Tuning a nanobody against Nonlabens thioredoxin

Our target is a thioredoxin from Nonlabens, or possibly one domain of that protein. Here is its sequence: MSKFGELINTEKPVLLSFFTEWNEESQSMQDILKNVAATLGDQAKVIKINVDKNVELSNALRIKTLPTFILYKSGEMMWRQSGIQDGNALVTLLQQYS

The binder is a nanobody, numbered sequentially along its chain rather than by an antibody scheme. It starts as: QVQLVESGGGLVQAGGSLRLSCAASGFTFPINTVRWYRQAPGKEREWVAAITIGGGSTYYADSVKGRFTISRDNAKNTVYLQMNSLKPEDTAVYYCNVNVQLSPFEDEDYWGQGTQVTVSA

The site on the target takes in a helical stretch around Glu24 and Glu25, a loop around Thr65, a strand from Met77 to Ser82, and the following loop through Ile84, Gln85 and Asp86. All the structures and binding effects here are computed, and it would take experiments to confirm them. We compare each variant with the incumbent, the best design so far, and carry mutations forward only when they improve on it.

We begin with two binder mutations, Thr33 to Glu in CDR1 and Asp109 to Glu in CDR3. Thr33 hydrogen bonds to the backbone of target Ile84, and Asp109 to target Thr65. The pair is predicted to bind worse. Glu33 keeps its bond but sits near the like charge of target Glu25, while Glu109 merely rests against Thr65. Either change could be responsible.

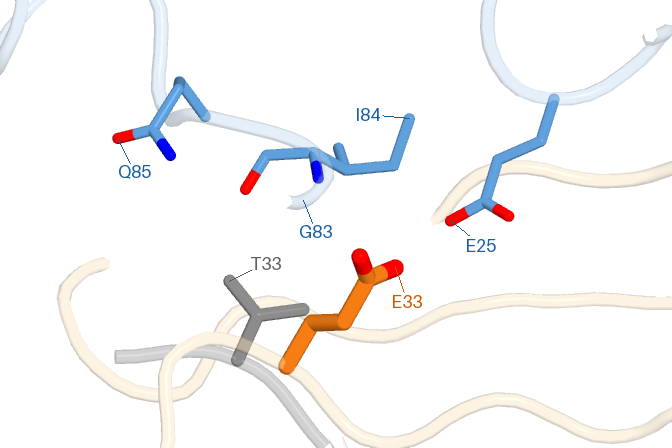
Thr33 to Glu, with the old side chain in gray, the new one in orange, and target Glu25, Gly83, Ile84 and Gln85 in blue. Each close-up shows one of several predicted models, with close polar atoms joined by dashes; a bond that most other predictions lack is treated as absent in the text.

Next comes Phe105 to Leu in CDR3, where the ring lies against target Met77 and Met78. The mutation is predicted to be neutral, so Phe stays. Leucine touches the same methionines and also Trp79, suggesting that this patch accepts a hydrophobic group without a ring.

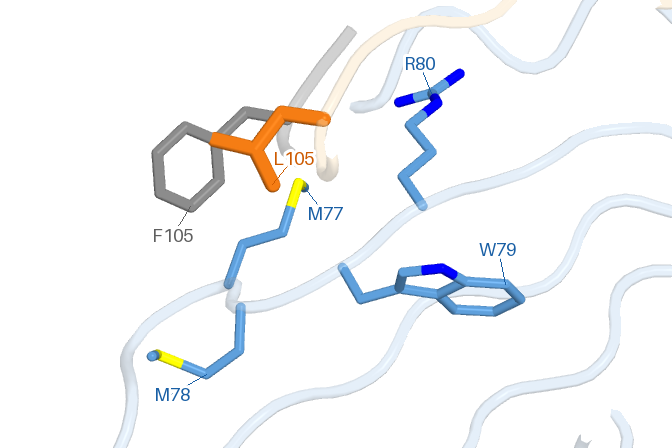
Phe105 to Leu beside target Met77, Met78 and Trp79.

In CDR2, Thr52 to Glu replaces a residue that nestles against target Ile84, Gln85 and Asp86 and hydrogen bonds to the aspartate. This variant is expected to be a far weaker binder. It cannot be placed reliably on the target, but a longer, negative side chain would plausibly be repelled by Asp86.

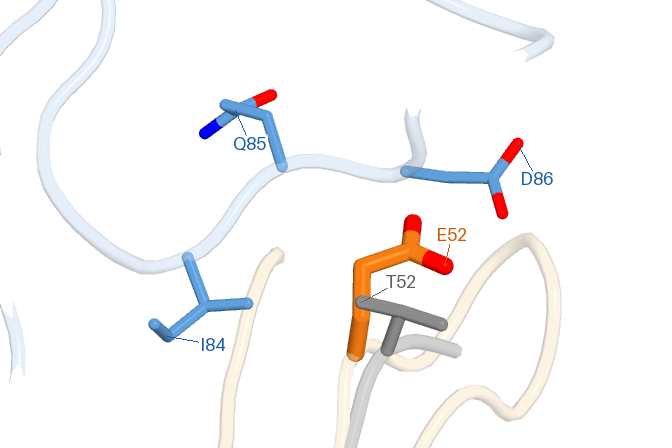
Thr52 to Glu with target Ile84, Gln85 and Asp86.

Now consider Gln101 to Phe in CDR3. The glutamine bonds to the backbone of target Arg80 and leans on Gln81. Binding is predicted to be worse. The ring trades those contacts for target Trp79, and hydrogen bonds vanish from binder Thr52 to target Asp86 and from binder Asp107 to the target Ser82 backbone. These wider losses may contribute.

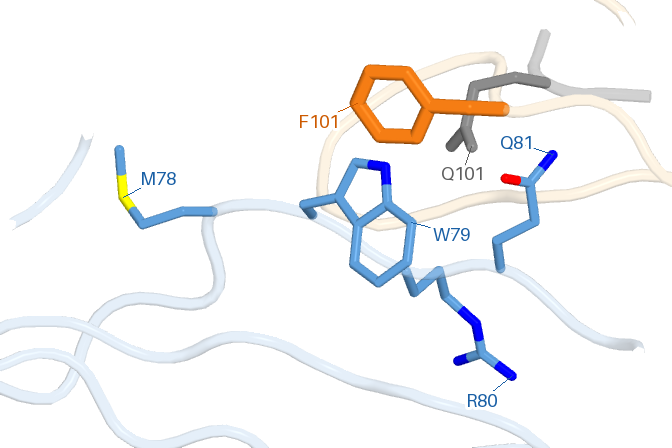
Gln101 to Phe near target Trp79, Arg80 and Gln81.

Its neighbor makes no lasting contact with the target, and here the mutation is Leu102 to Ile. Predicted binding is about the same, and Leu stays. Isoleucine finds no steady partner either, which probably explains the indifference.

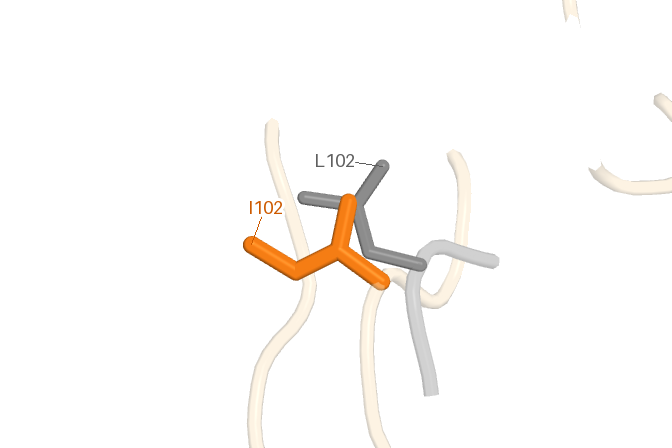
Leu102 to Ile, with no target residue near enough to draw.

Ser57 to Pro alters a CDR2 residue that hydrogen bonds to target Asp86. It is predicted to be strongly deleterious. No dependable complex emerges, so we can only infer that losing the hydroxyl and backbone NH, or stiffening the loop, spoils the grip on the aspartate.

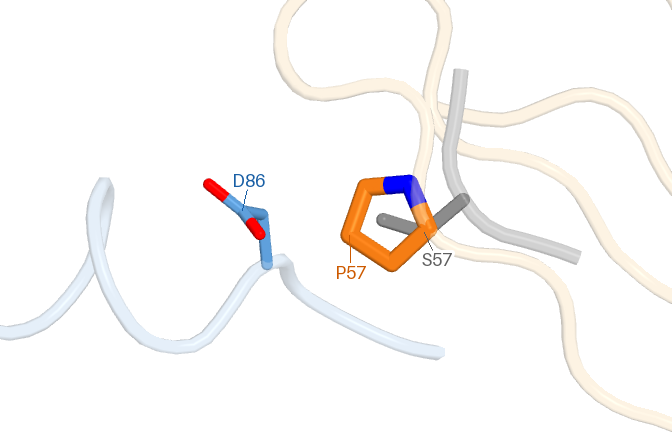
Ser57 to Pro with target Asp86.

What about Asp107 to Glu in CDR3? The aspartate forms a salt bridge with target Arg80, touches Gln81 and hydrogen bonds to Ser82. The variant is expected to be a weaker binder. Yet glutamate keeps all those interactions, so the contacts do not explain the result.

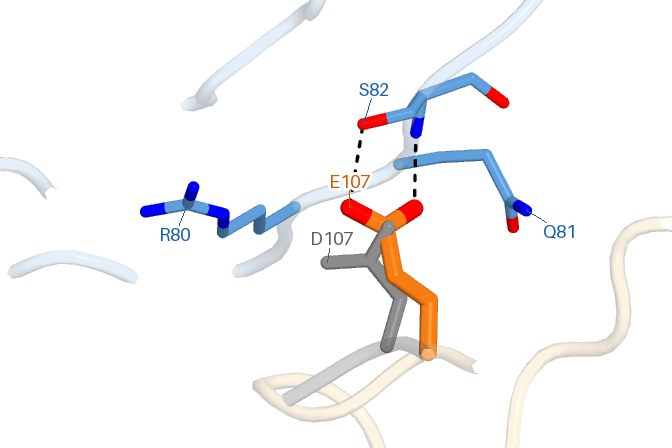
Asp107 to Glu beside target Arg80, Gln81 and Ser82.

Glu106 to Lys reverses the charge of a CDR3 residue that only grazes target Arg80. The prediction is neutral, and the incumbent stands. Lysine makes no consistent contact, so charge seems to matter little at this position.

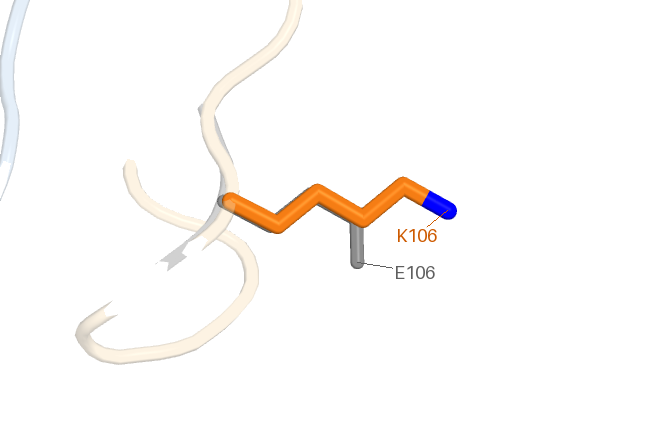
Glu106 to Lys, with no target residue close enough to show.

The next variant combines Asn99 to Gly with Phe105 to Trp, both in CDR3. Asn99 rests on target Ser82, and Phe105 on target Met77 and Met78. Together they are predicted to be deleterious. Glycine loses touch with the target and tryptophan retains only Met77. Reduced packing here may outweigh new contacts from binder Trp47 and Tyr59, though we cannot separate the mutations.

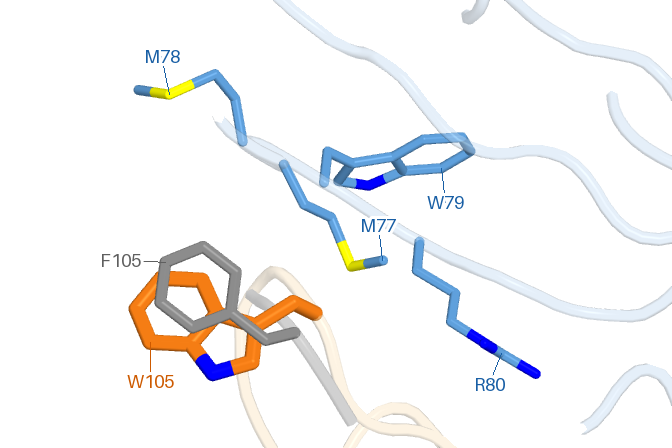
Phe105 to Trp along target Met77 to Arg80.

Staying in CDR3, we have Pro104 to Val, where the proline's backbone hydrogen bonds to that of target Arg80. This variant is predicted to bind worse. Valine only brushes Met77 and Arg80, and binder Asn32 and Gln101 lose contacts with the strand too. Perhaps valine gives up proline's rigidity without reaching far enough to compensate.

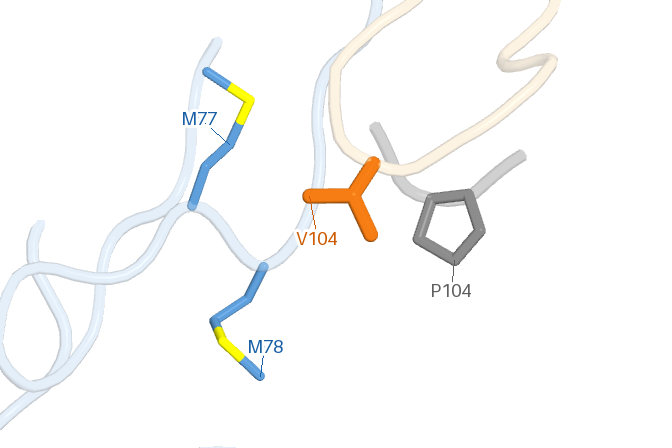
Pro104 to Val near target Met77 and Met78.

In CDR1, Asn32 to Trp changes a residue that touches target Gln81 and hydrogen bonds to Gln85. We expect a weaker binder from the prediction. Tryptophan keeps only the Gln81 contact, so its bulk apparently buys nothing to replace the polar interaction.

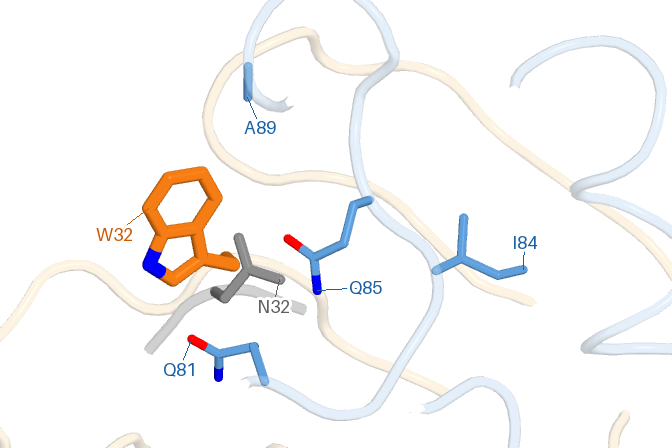
Asn32 to Trp with target Gln81, Ile84 and Gln85.

Gly55 to Pro takes us back to CDR2, where the glycine backbone bonds to target Asp86. The mutation is predicted to be deleterious. Proline sits against the aspartate but has no NH to donate, a loss that a new bond from binder Tyr59 to Asp86 seems unable to repair.

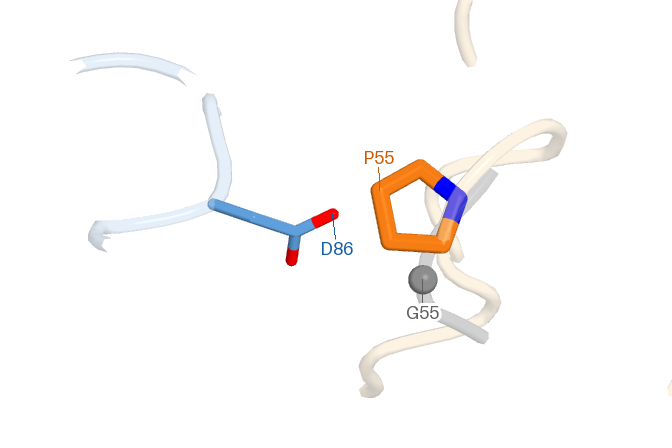
Gly55 to Pro beside target Asp86.

One step along, Gly56 to Trp replaces a residue that scarcely meets target Asp86. Predicted binding is far worse. Tryptophan's contact is just as faint, so the contacts offer no explanation, although the turn may need glycine's flexibility.

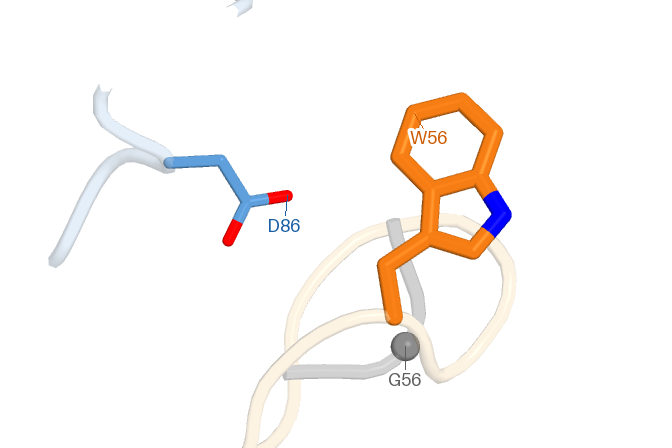
Gly56 to Trp near target Asp86.

We return to CDR3 for Gln101 to Glu, again replacing the glutamine that engages the target's Arg80 backbone and Gln81. This variant is predicted to bind better and becomes the incumbent. Glutamate shifts onto target Trp79 and binder Pro104 meets target Met78. Phenylalanine did the same, so that packing cannot explain the gain. Glutamate does spare the bond from binder Thr52 to target Asp86, and its charge may suit nearby Arg80, though no salt bridge appears.

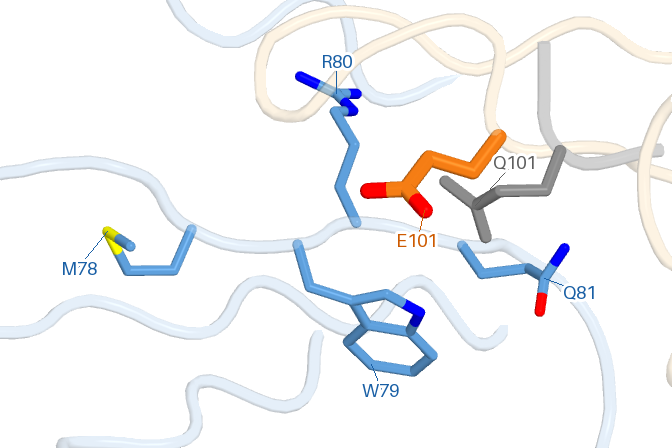
Gln101 to Glu near target Trp79, Arg80 and Gln81.

Now Glu101 to Gln comes together with Pro104 to Ile. In the incumbent, these residues lie against target Trp79 and Met78 respectively. The result is expected to be a stronger binder, and both mutations are kept. Gln101 touches target Gln81 and bonds to Ser82, while Ile104 covers target Met77 and Arg80 and makes a backbone bond to the latter. Since only position 104 now differs from the start, isoleucine earns the credit for the gain over that design, probably by reaching surface that valine could not.

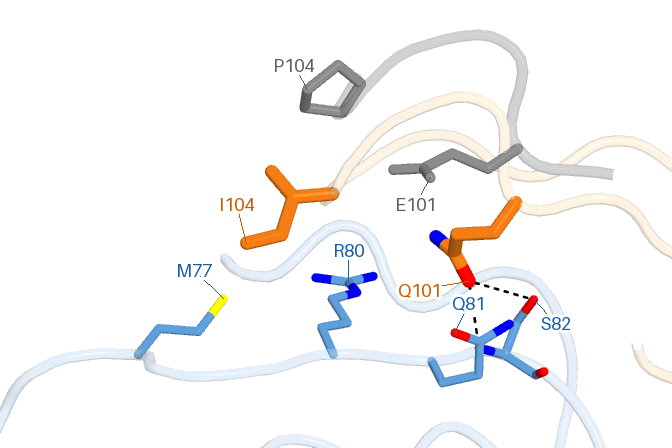
Glu101 to Gln and Pro104 to Ile, with the old binder overlaid on the new pose, beside target Met77, Arg80, Gln81 and Ser82.

Ala50 to Val enlarges a CDR2 residue in light contact with target Glu25 and Ile84. It is predicted to bind far worse. Valine presses on Ile84, and CDR3 contacts rearrange: binder Asn99 lets go of target Thr65 and its bond to Ser82, while binder Glu106 pairs with target Lys64. The extra bulk may disturb how the nanobody sits.

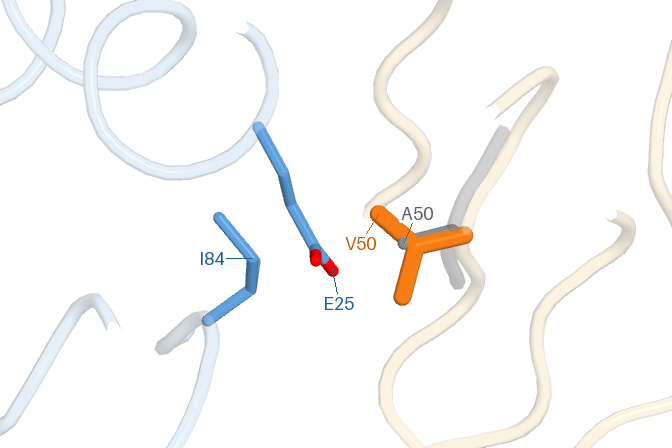
Ala50 to Val with target Glu25 and Ile84.

Then we have Asn99 to Leu in CDR3. In the incumbent, the asparagine hydrogen bonds to target Thr65 and Ser82. The mutation is predicted to be beneficial and is carried forward. Leucine fits against those same residues, and binder Asp107 gains a bond to Ser82. Filling this space apparently matters more than offering polar groups from this position.

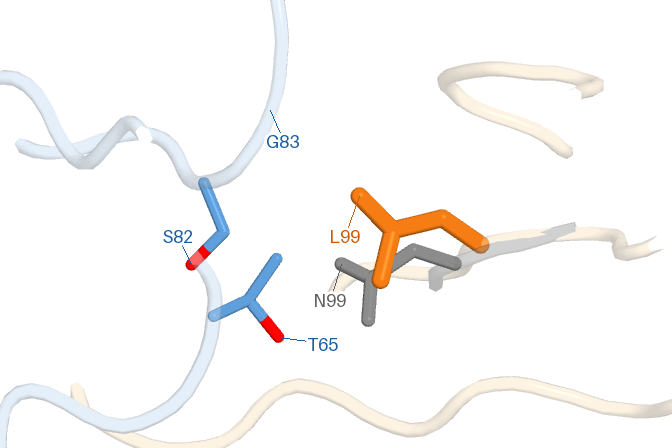
Asn99 to Leu beside target Thr65, Ser82 and Gly83.

Ala50 to Tyr is paired with Leu99 to His. The alanine now rests on target Ile84, and the leucine on target Thr65 and Ser82. This variant is expected to be a much weaker binder. Tyrosine reaches target Glu25 and Ser28 as well as Ile84, and histidine swaps packing for a bond to Ser82, but binder Asn32, Thr33 and Tyr37 all lose contacts. Crowding at position 50 would fit the valine result, although histidine may share the blame.

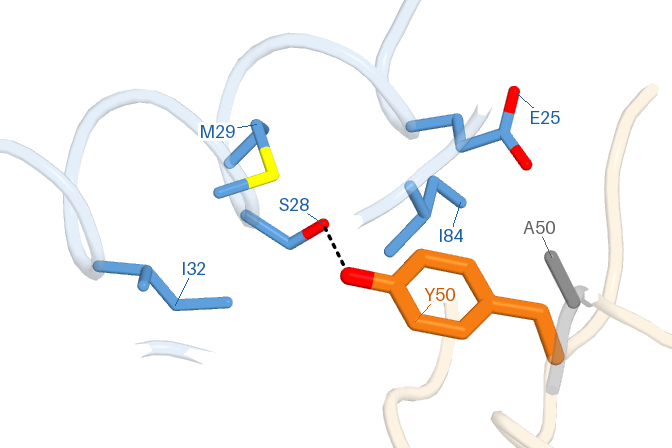
Ala50 to Tyr among target Glu25, Ser28, Met29, Ile32 and Ile84.

Ile104 to Tyr changes the CDR3 residue covering target Met77 and Arg80. Binding is predicted to be about equal, so Ile stays. Tyrosine keeps hold of Arg80, meets Trp79 and bonds to the Met78 backbone, while binder Tyr37 loses its bond to target Glu25. The gains and losses may cancel.

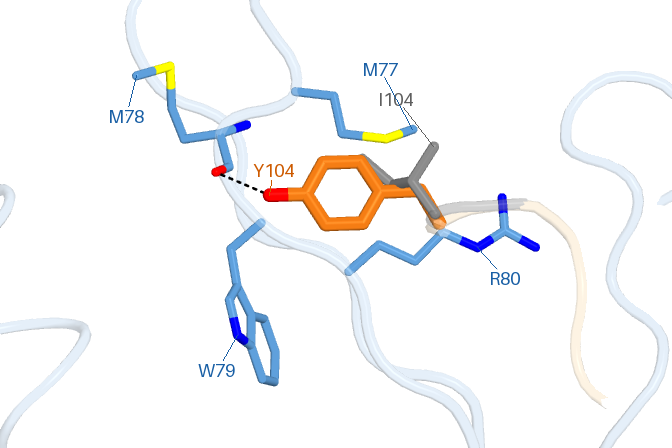
Ile104 to Tyr along target Met77 to Arg80.

The best design overall therefore carries Asn99 to Leu and Pro104 to Ile. It is predicted to bind far better than the start, with a confidently modelled interface. Its sequence is: QVQLVESGGGLVQAGGSLRLSCAASGFTFPINTVRWYRQAPGKEREWVAAITIGGGSTYYADSVKGRFTISRDNAKNTVYLQMNSLKPEDTAVYYCNVLVQLSIFEDEDYWGQGTQVTVSA

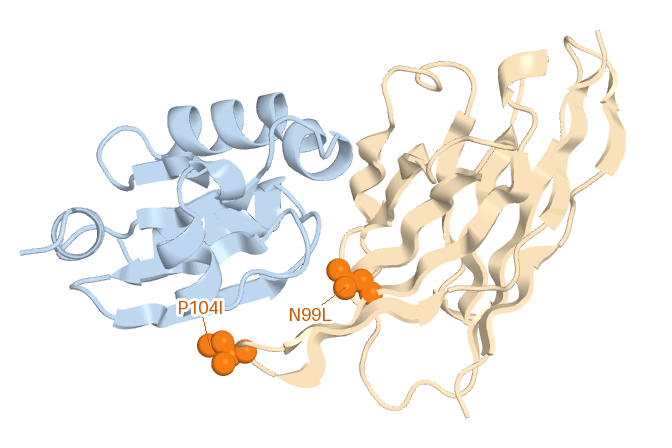
The whole final complex, with the target in pale blue, the binder in pale orange, and Leu99 and Ile104 as orange spheres.

So what does this target want? The predictions favor a compact CDR2 around target Asp86, with Thr52, Gly55 and Ser57 supplying hydrogen bonds, glycine at 56, and a small alanine at 50 against target Ile84. Binder Arg35, Tyr37, Trp47 and Tyr59 engage the target's helical stretch, though none was varied.

In CDR3, the predictions favor leucine at 99 against target Thr65 and Ser82, and a sizeable side chain at 104, isoleucine or tyrosine, along the target strand. They support glutamine or glutamate at 101, phenylalanine or leucine at 105, and aspartate at 107, while positions 102 and 106 tolerate the swaps tried. They argue against bulk at binder positions 32, 50 and 56, phenylalanine at 101, proline at 55 or 57, and new negative charge facing target Asp86 or, less certainly, Glu25.